# Substitutions in an antibody against a Geomicrobium thioesterase domain protein

The starting design was an antibody Fv modelled against a thioesterase domain-containing protein from Geomicrobium. All structures and binding effects described here were computed, and none was measured.

Target: MGVAKQSPFYQLLGFQDGLDGDENVYLQLEIREDHLNNNGSLHGGVHATMLDNVFGAMIYYKTGCRNLTISLHVHYLAPAREGVLTAKGSFMQLGYKSAQLDGYIYDEDDQLIAKGSGTFKLLREAKS

Starting design: VH: DVQLQESGPSLVKPSQTLSLTCSVTGDSYTDDDWSWIRKFPGNRLEYMGYVFEDGDSYYNPSLKSRISITRDTSKNQYYLDLNSVTTEDTATYYCANPILEYWGQGTLVTVSA VL: DIVLTQSPATLSVTPGNSVSLSCRASQSVETALHWYQQKSHESPRLLIKFAKYLRSGIPSRFSGSGSGTDFTLSINSVETEDFGMYFCQQNEDLPYTFGGGTKLEIK

The predicted pose of the binder on its target:
Amino acid sequence: MGVAKQSPFYQLLGFQDGLDGDENVYLQLEIREDHLNNNGSLHGGVHATMLDNVFGAMIYYKTGCRNLTISLHVHYLAPAREGVLTAKGSFMQLGYKSAQLDGYIYDEDDQLIAKGSGTFKLLREAKS
Amino acid sequence: DVQLQESGPSLVKPSQTLSLTCSVTGDSYTDDDWSWIRKFPGNRLEYMGYVFEDGDSYYNPSLKSRISITRDTSKNQYYLDLNSVTTEDTATYYCANPILEYWGQGTLVTVSA
Amino acid sequence: DIVLTQSPATLSVTPGNSVSLSCRASQSVETALHWYQQKSHESPRLLIKFAKYLRSGIPSRFSGSGSGTDFTLSINSVETEDFGMYFCQQNEDLPYTFGGGTKLEIK
Repeated sequence: MGVAKQSPFYQLLGFQDGLDGDENVYLQLEIREDHLNNNGSLHGGVHATMLDNVFGAMIYYKTGCRNLTISLHVHYLAPAREGVLTAKGSFMQLGYKSAQLDGYIYDEDDQLIAKGSGTFKLLREAKS
Repeated sequence: DVQLQESGPSLVKPSQTLSLTCSVTGDSYTDDDWSWIRKFPGNRLEYMGYVFEDGDSYYNPSLKSRISITRDTSKNQYYLDLNSVTTEDTATYYCANPILEYWGQGTLVTVSA
Repeated sequence: DIVLTQSPATLSVTPGNSVSLSCRASQSVETALHWYQQKSHESPRLLIKFAKYLRSGIPSRFSGSGSGTDFTLSINSVETEDFGMYFCQQNEDLPYTFGGGTKLEIK
């Protein structure tokens, strides 16, 4: 269990979260055969989920707020077939009710595999 | 980075209103919400509530009828009012950010006749 | 309200030895459990966020573990500066709540 919400889908994909030495949240994924598309490369939905989840975890770690995805854009830059991927991001804007983030997925050789951006709604404590 | 300072009277009489100010200074822009917490004699900590940027507030149900938390964004000041105090409200009062990562130094308020 | 029960209430230790402090929640807080140190006449100091993540600037002899309802703060090779009060705090549900504390003192 980590900073990222451990949904059944998160667990199905096998993401692992961590913090670097500067308290920056990251996610890792060891690629498995059931992550691959018909061409033997990582399915694009996996990149998208990885970026979505790292952004959500970053918001939660920094603010304590649960959050909802409003939009997510992903650019796929290189295929990945095996090994460990790492997703990292940065805040472009963090406000009271919303956040915008950019993020990147790298392989073990620091090759940029994908990049994306997302907009999120922050849930500021439920009221009755 | 961010500094928080509580201020107000150190002695309040029973049945009066306890009023405290949290002043926020520092080099970071923030639109964080700010919380009030108190620590009783005997080391019991109680989360009192917070005020959002838009002026909405959450109050611990244990204090709901007596507590008000408000803000003045032009002064970066946040206010705690606790009505109808008793000696059981004697505590050290702190302000902090929403995830309780940054705390003020605290101010002891004694409620006594 | 979610009740956090800390044990033991007091822990006496000789510097150089290791200790573990327990925090148990009355219902699951998932990983939204945080550890604070408070020395006399000081404000609480956040040591561990989200059960296991060490804050920048906190010595590596501090560590945290657990999820759900059972959580542990460990201090390997206690130093004299570590004596004081330790609190757990949850922010899964409002109102946020604190444990009753563990006093770490010199044996």

Numbering is sequential along each chain. Antibody residues are marked HC (heavy chain) or LC (light chain), and unmarked residues belong to the target.

The LC lay across the target's N-terminus, the strand residues Asp17 to Leu19 and Glu23, and the helical pair Tyr60 and Tyr61, mostly through CDR-L2. The HC met two loop regions, with HC Asp33 and CDR-H2 gathered around Tyr96 and Arg124. HC Glu101 sat near the like charge of Glu23.

## Mutant 1

Leucine in place of HC Tyr50, which grazed Glu125, was paired with methionine in place of LC Phe50, which rested against Tyr60 and Tyr61. The mutant came out far behind the starting design in the prediction. It had no reliable binding pose, and the loss of either ring could have been responsible.

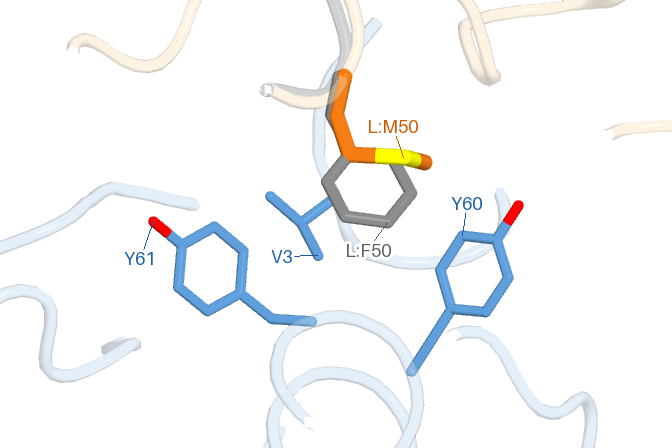
Methionine in place of LC Phe50, overlaid on the earlier pose near Val3, Tyr60 and Tyr61, with the old side chain gray, the new one orange and target residues blue. Each close-up shows one of several predicted models, with close polar atoms joined by dashes; the text counts only contacts that most of the models share.

## Mutant 2

Alanine went in place of HC Ser57, a CDR-H2 residue in slight contact with Lys127. This was a predicted gain, and the mutant became the current lead. Alanine touched Lys127 just as lightly, but HC Asp33 gained a hydrogen bond to Tyr96, HC Phe52 reached Glu125, and HC Tyr29 reached Lys62. The benefit was probably indirect, through a small resettling of the loops.

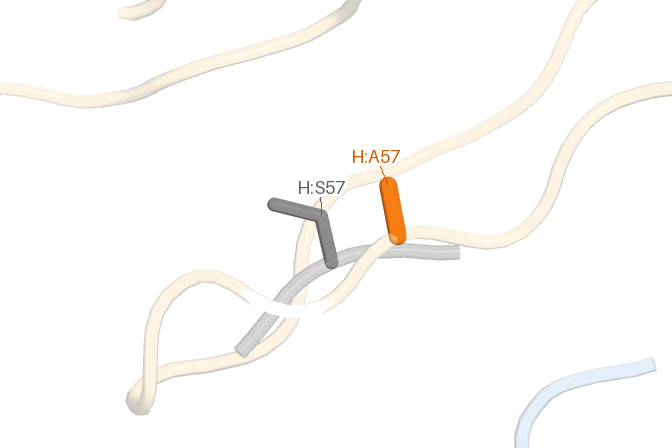
Alanine in place of HC Ser57, with no target residue close enough to draw.

## Mutant 3

This mutant had arginine in place of HC Asp32 and glycine in place of HC Asp33, both salt-bridge partners of Arg124; the latter also held Tyr96. It added isoleucine in place of HC Tyr58, which met Ser128, and arginine in place of LC Lys52, which bonded to Asp17 and the Met1 backbone.

The set was predicted to destabilize the complex severely, and no dependable pose emerged. Removing two acids and introducing a positive charge beside Arg124 was a plausible cause.

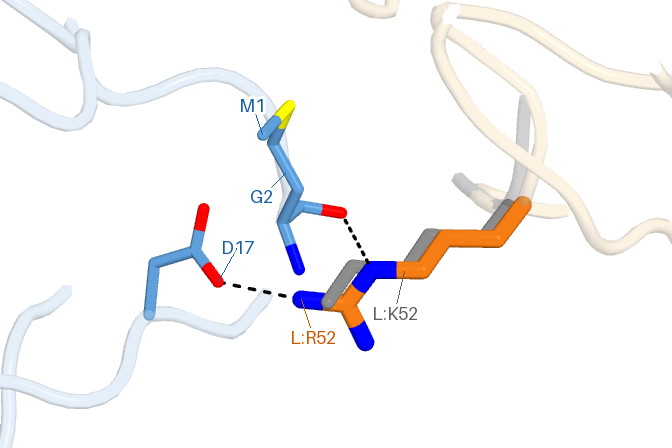
Arginine in place of LC Lys52, near Met1, Gly2 and Asp17.

## Mutant 4

Serine went in place of LC Thr31, which touched Met1 and hydrogen-bonded to the Gly2 backbone. With it came phenylalanine in place of LC Tyr53, which covered Gly2, Val3, Gly18, Leu19 and Tyr61 and hydrogen-bonded to Asp17.

The pair came out ahead in the prediction and was carried forward. Serine kept the backbone bond, and phenylalanine kept all five packing partners, although the Asp17 bond and several HC contacts with Lys127 disappeared. On this largely nonpolar patch, the ring apparently mattered more than its hydroxyl.

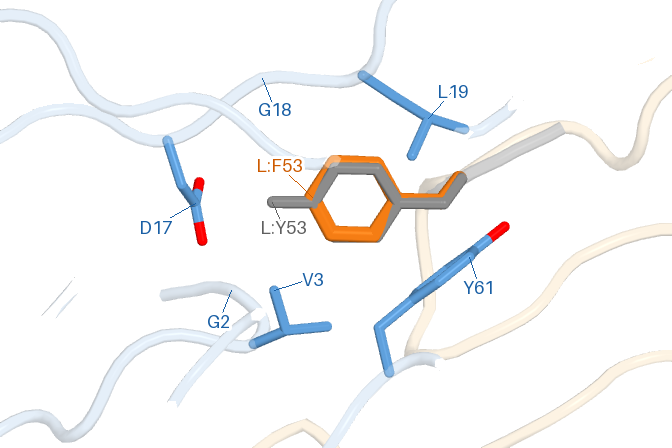
Phenylalanine in place of LC Tyr53, among Gly2, Val3, Asp17, Gly18, Leu19 and Tyr61.

## Mutant 5

Glycine in place of HC Asp33 again removed a partner of Tyr96 and Arg124. Three lightly engaged sites also changed: valine in place of HC Tyr29 near Lys62, proline in place of HC Ala57 near Lys127 and Ser128, and tryptophan in place of LC Leu54 near Leu19 and Glu23.

The predicted loss was large, and the Fv found no convincing placement. Sharing the glycine with mutant 3 cast suspicion on it without isolating it.

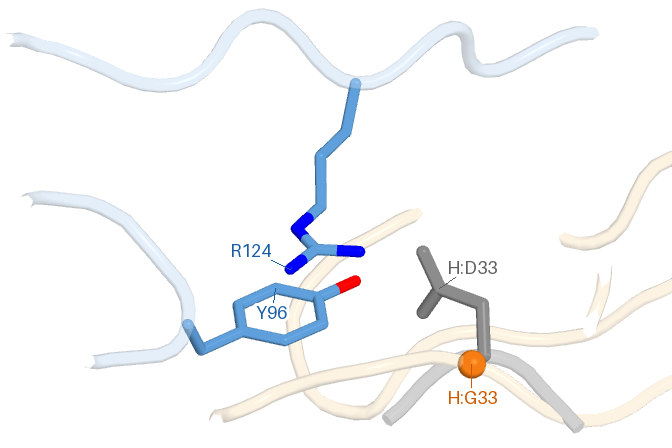
Glycine in place of HC Asp33, overlaid on the earlier pose beside Tyr96 and Arg124.

## Mutant 6

The only substitution was glycine in place of HC Asp31, which brushed Tyr96 from CDR-H1. It was expected to reduce affinity. Glycine still brushed Tyr96, but HC Asp32 lost its salt bridge to Arg124 and HC Asp33 its hydrogen bond to Tyr96. A more flexible backbone may have held those neighbours less firmly.

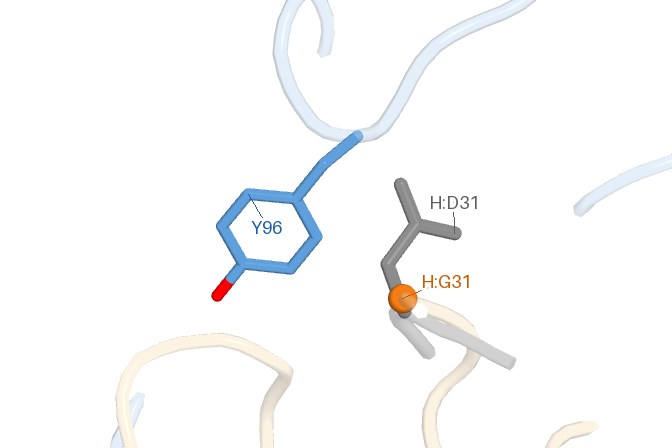
Glycine in place of HC Asp31, next to Tyr96.

## Mutant 7

Tryptophan in place of LC Leu54, on the fringe of Leu19 and Glu23, was now tested alone. It came out behind the current lead in the prediction. The indole added only a glancing contact with Tyr61, while LC Lys52 lost its bonds to Met1 and Asp17. The extra bulk probably disturbed CDR-L2.

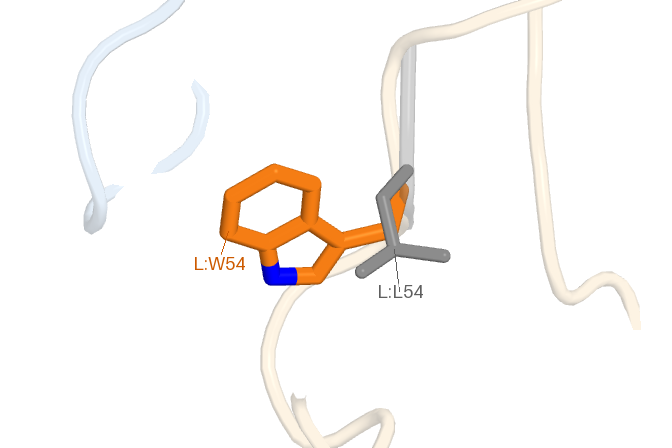
Tryptophan in place of LC Leu54, with no target residue near enough to show.

## Mutant 8

Threonine returned in place of LC Ser31, which lay against Gly2 and bonded to its backbone. Predicted binding was essentially unchanged, and the current lead stayed. Threonine kept that bond, though LC Lys52 lost its own to Met1. Either small hydroxyl residue seemed to serve, which pointed to the phenylalanine as the main source of mutant 4's gain.

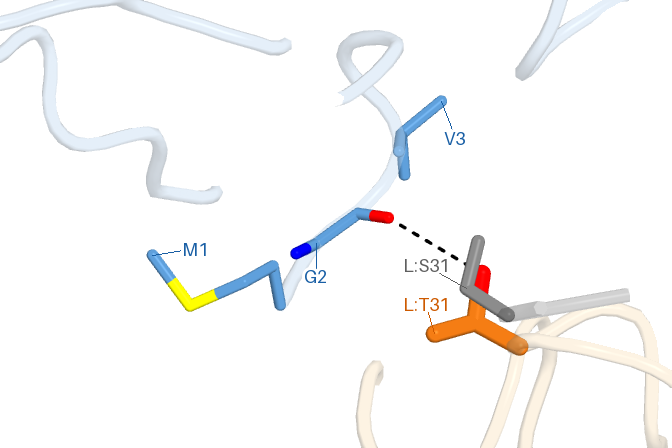
Threonine in place of LC Ser31, alongside Met1, Gly2 and Val3.

## Mutant 9

Tyrosine went in place of HC Phe52, whose ring lay along Arg124, Glu125 and Ala126. The prediction was about level, so the substitution was not kept. Tyrosine contacted Arg124 and Lys127, and HC Asp54 and HC Asp56 formed salt bridges to Lys127. Charge pairs on a flexible terminal tail may have been worth little against the cost of shedding water.

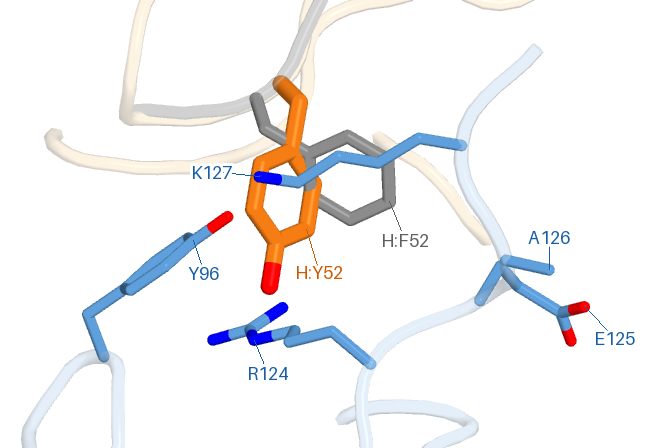
Tyrosine in place of HC Phe52, with Tyr96 and Arg124 through Lys127.

## Mutant 10

The HC received asparagine in place of HC Asp31 at the edge of Tyr96, threonine in place of HC Phe52 along Arg124 to Ala126, and tyrosine in place of HC Pro98, which had no consistent contact. Tyrosine also returned in place of LC Phe53, on the patch around Val3, Leu19 and Tyr61.

Together they were expected to enhance affinity, and the mutant became the current lead. HC Asn31 grazed Tyr96 and Arg124, HC Thr52 met Ala126, and HC Tyr98 just reached Thr63 and Gly64. LC Tyr53 hydrogen-bonded to Asp17 and the Val3 backbone, and HC Asp54 gained a salt bridge to Lys97. The new polar contacts may have helped, but no single substitution could be credited.

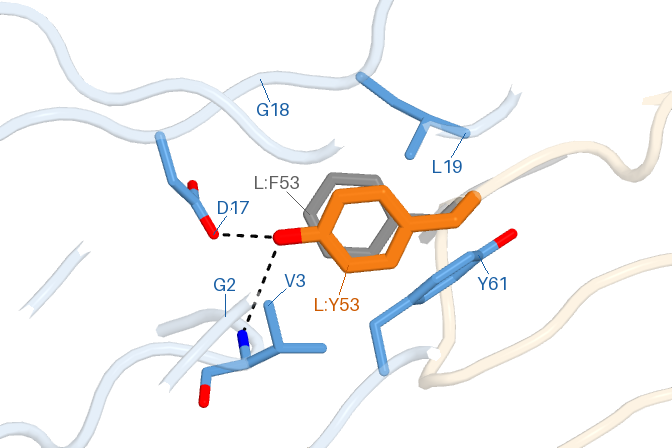
Tyrosine in place of LC Phe53, surrounded by Gly2, Val3, Asp17, Gly18, Leu19 and Tyr61.

## Mutant 11

Tryptophan went in place of LC Phe50, which contacted Val3, Tyr60 and Tyr61, and leucine in place of LC Tyr53, which bonded to Val3 and Asp17. At the margins were alanine in place of HC Tyr98, near Thr63 and Gly64, and isoleucine in place of LC Leu94, near Lys127.

A large predicted loss followed. LC Trp50 bonded to the Tyr61 backbone and LC Ile94 leaned on Lys127, but HC Ala98 lost contact and LC Leu53 kept only Leu19 and Tyr61. Hydrogen bonds from LC Lys49 to Tyr61 and LC Ser56 to Glu23 also vanished, suggesting that CDR-L2 fitted less well.

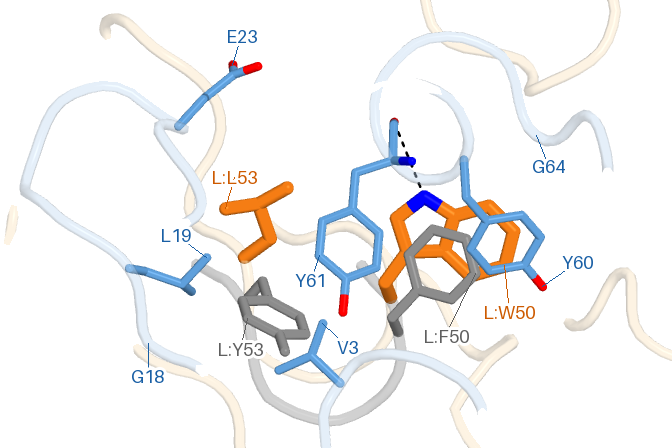
Leucine in place of LC Tyr53 and tryptophan in place of LC Phe50, near Val3, Leu19, Tyr60 and Tyr61.

## Mutant 12

Tyrosine went in place of both LC Lys49, a framework residue that lay against Tyr61 and bonded to its backbone, and LC Leu54, which skimmed Leu19 and Glu23. The mutant fell far behind in the prediction, with no trustworthy pose. Lysine's amine probably suited the exposed helix carbonyl, and a ring at LC position 54 had already fared poorly.

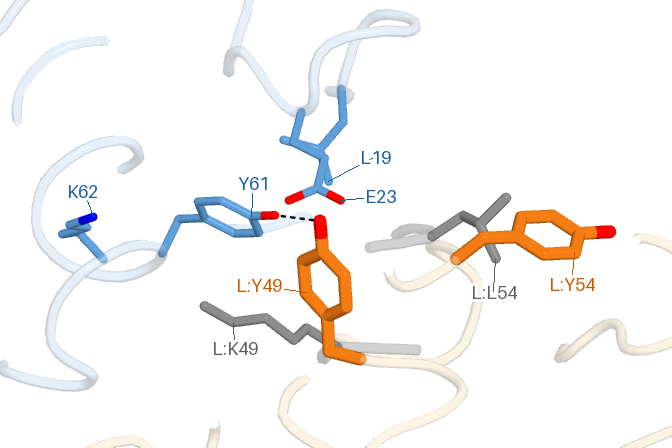
Tyrosines in place of LC Lys49 and LC Leu54, with Leu19, Glu23, Tyr61 and Lys62.

## Mutant 13

Leucine in place of HC Tyr50, which now bonded to the Glu125 backbone and lay against Glu125 and Ala126, accompanied tryptophan in place of LC Tyr53, the partner of Val3, Asp17, Leu19 and Tyr61.

The pair was predicted to destabilize the complex greatly. The pose shifted, with HC Leu50 meeting Tyr96 and LC Trp53 reaching Met1 but making neither of tyrosine's hydrogen bonds. HC Asp33 traded its hold on the Tyr96 side chain and Arg124 for Gly95 and the Tyr96 backbone. Losing hydrogen bonds on both chains may have let the Fv slide.

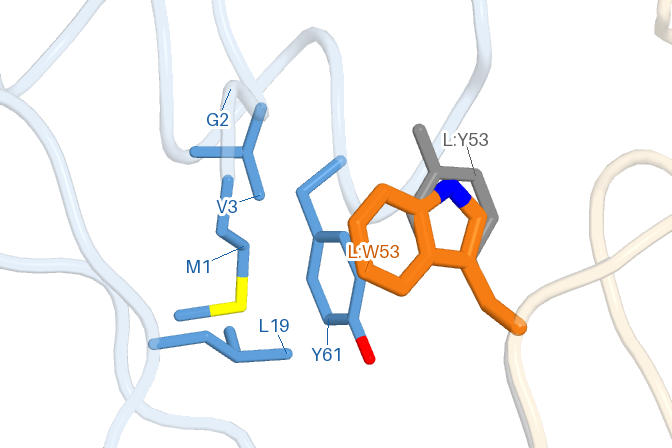
Tryptophan in place of LC Tyr53, with the old binder overlaid on the new pose near Met1, Val3, Leu19 and Tyr61.

## Mutant 14

Alanine in place of HC Tyr50 removed the ring beside Glu125 and Ala126, and lysine in place of HC Glu101 reversed the charge near Glu23. Serine went in place of HC Asp32, which grazed Tyr96 and Arg124, and aspartate in place of HC Tyr59, which grazed Ser128.

The combination was expected to reduce affinity sharply. HC Lys101 did form a salt bridge with Glu23, and HC Ser32 and HC Asp59 kept faint contacts. However, HC Ala50 made no lasting contact, and LC Tyr53 lost its bond to Val3. These losses probably outweighed the better charge pairing.

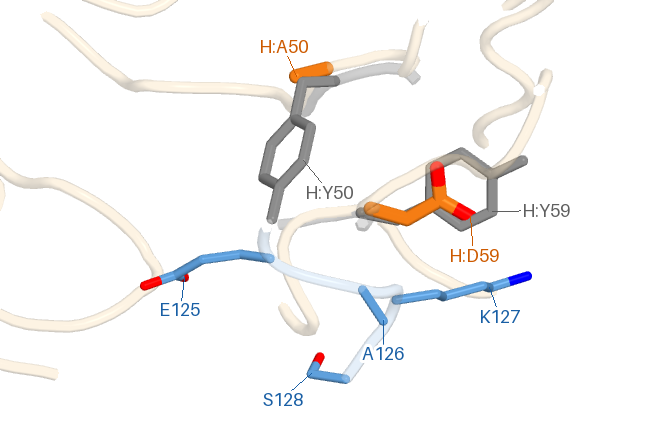
Alanine in place of HC Tyr50 and aspartate in place of HC Tyr59, beside Glu125 through Ser128.

## Mutant 15

Phenylalanine returned in place of HC Thr52, which touched Ala126, along with tryptophan in place of LC Phe50, against Val3, Tyr60 and Tyr61. The predicted loss was large, and the pose could not be assigned reliably. Because earlier leads had accommodated HC Phe52, the bulkier tryptophan was the likelier cause, though it was never tested alone.

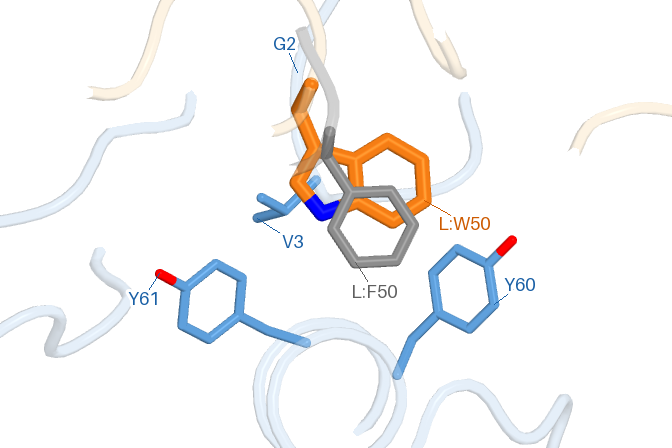
Tryptophan in place of LC Phe50, near Gly2, Val3, Tyr60 and Tyr61.

## The final design

Mutant 10 was the best overall, with a confidently modelled interface and a large predicted gain over the start. It differed by HC Asn31, HC Thr52, HC Ala57, HC Tyr98 and LC Ser31.

Final design: VH: DVQLQESGPSLVKPSQTLSLTCSVTGDSYTNDDWSWIRKFPGNRLEYMGYVTEDGDAYYNPSLKSRISITRDTSKNQYYLDLNSVTTEDTATYYCANYILEYWGQGTLVTVSA VL: DIVLTQSPATLSVTPGNSVSLSCRASQSVESALHWYQQKSHESPRLLIKFAKYLRSGIPSRFSGSGSGTDFTLSINSVETEDFGMYFCQQNEDLPYTFGGGTKLEIK

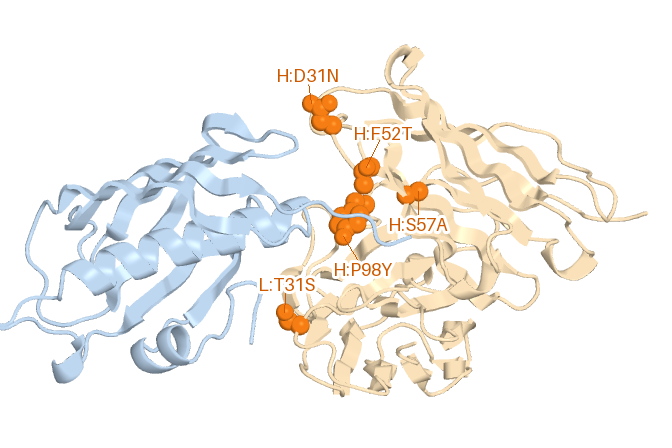
The final complex, with the target pale blue, the binder pale orange and side chains that differ from the start as orange spheres.

## What this target wants from a binder

On the LC, the predictions favored six-membered aromatic rings over Val3, Leu19, Tyr60 and Tyr61: phenylalanine at position 50, and tyrosine or phenylalanine at 53. Polar partners surrounded them, with LC Lys49 at the Tyr61 backbone, LC Lys52 at Asp17, LC Ser56 at Glu23, and serine or threonine at LC position 31 for the Gly2 backbone.

On the HC, they favored Asp33 against Tyr96 and Arg124 and Tyr50 against Glu125 and Ala126, with alanine at HC position 57 and HC Asp54 near Lys97. HC position 52 was more accommodating.

They disfavored glycine at HC position 31 and added bulk at LC position 54. Every mutant that replaced HC Asp33, HC Tyr50, LC Lys49 or LC Phe50 also fell far behind, although always with other substitutions present. Extra salt bridges at the periphery did not guarantee a predicted gain, so the safer course was to preserve the central rings and their surrounding hydrogen bonds.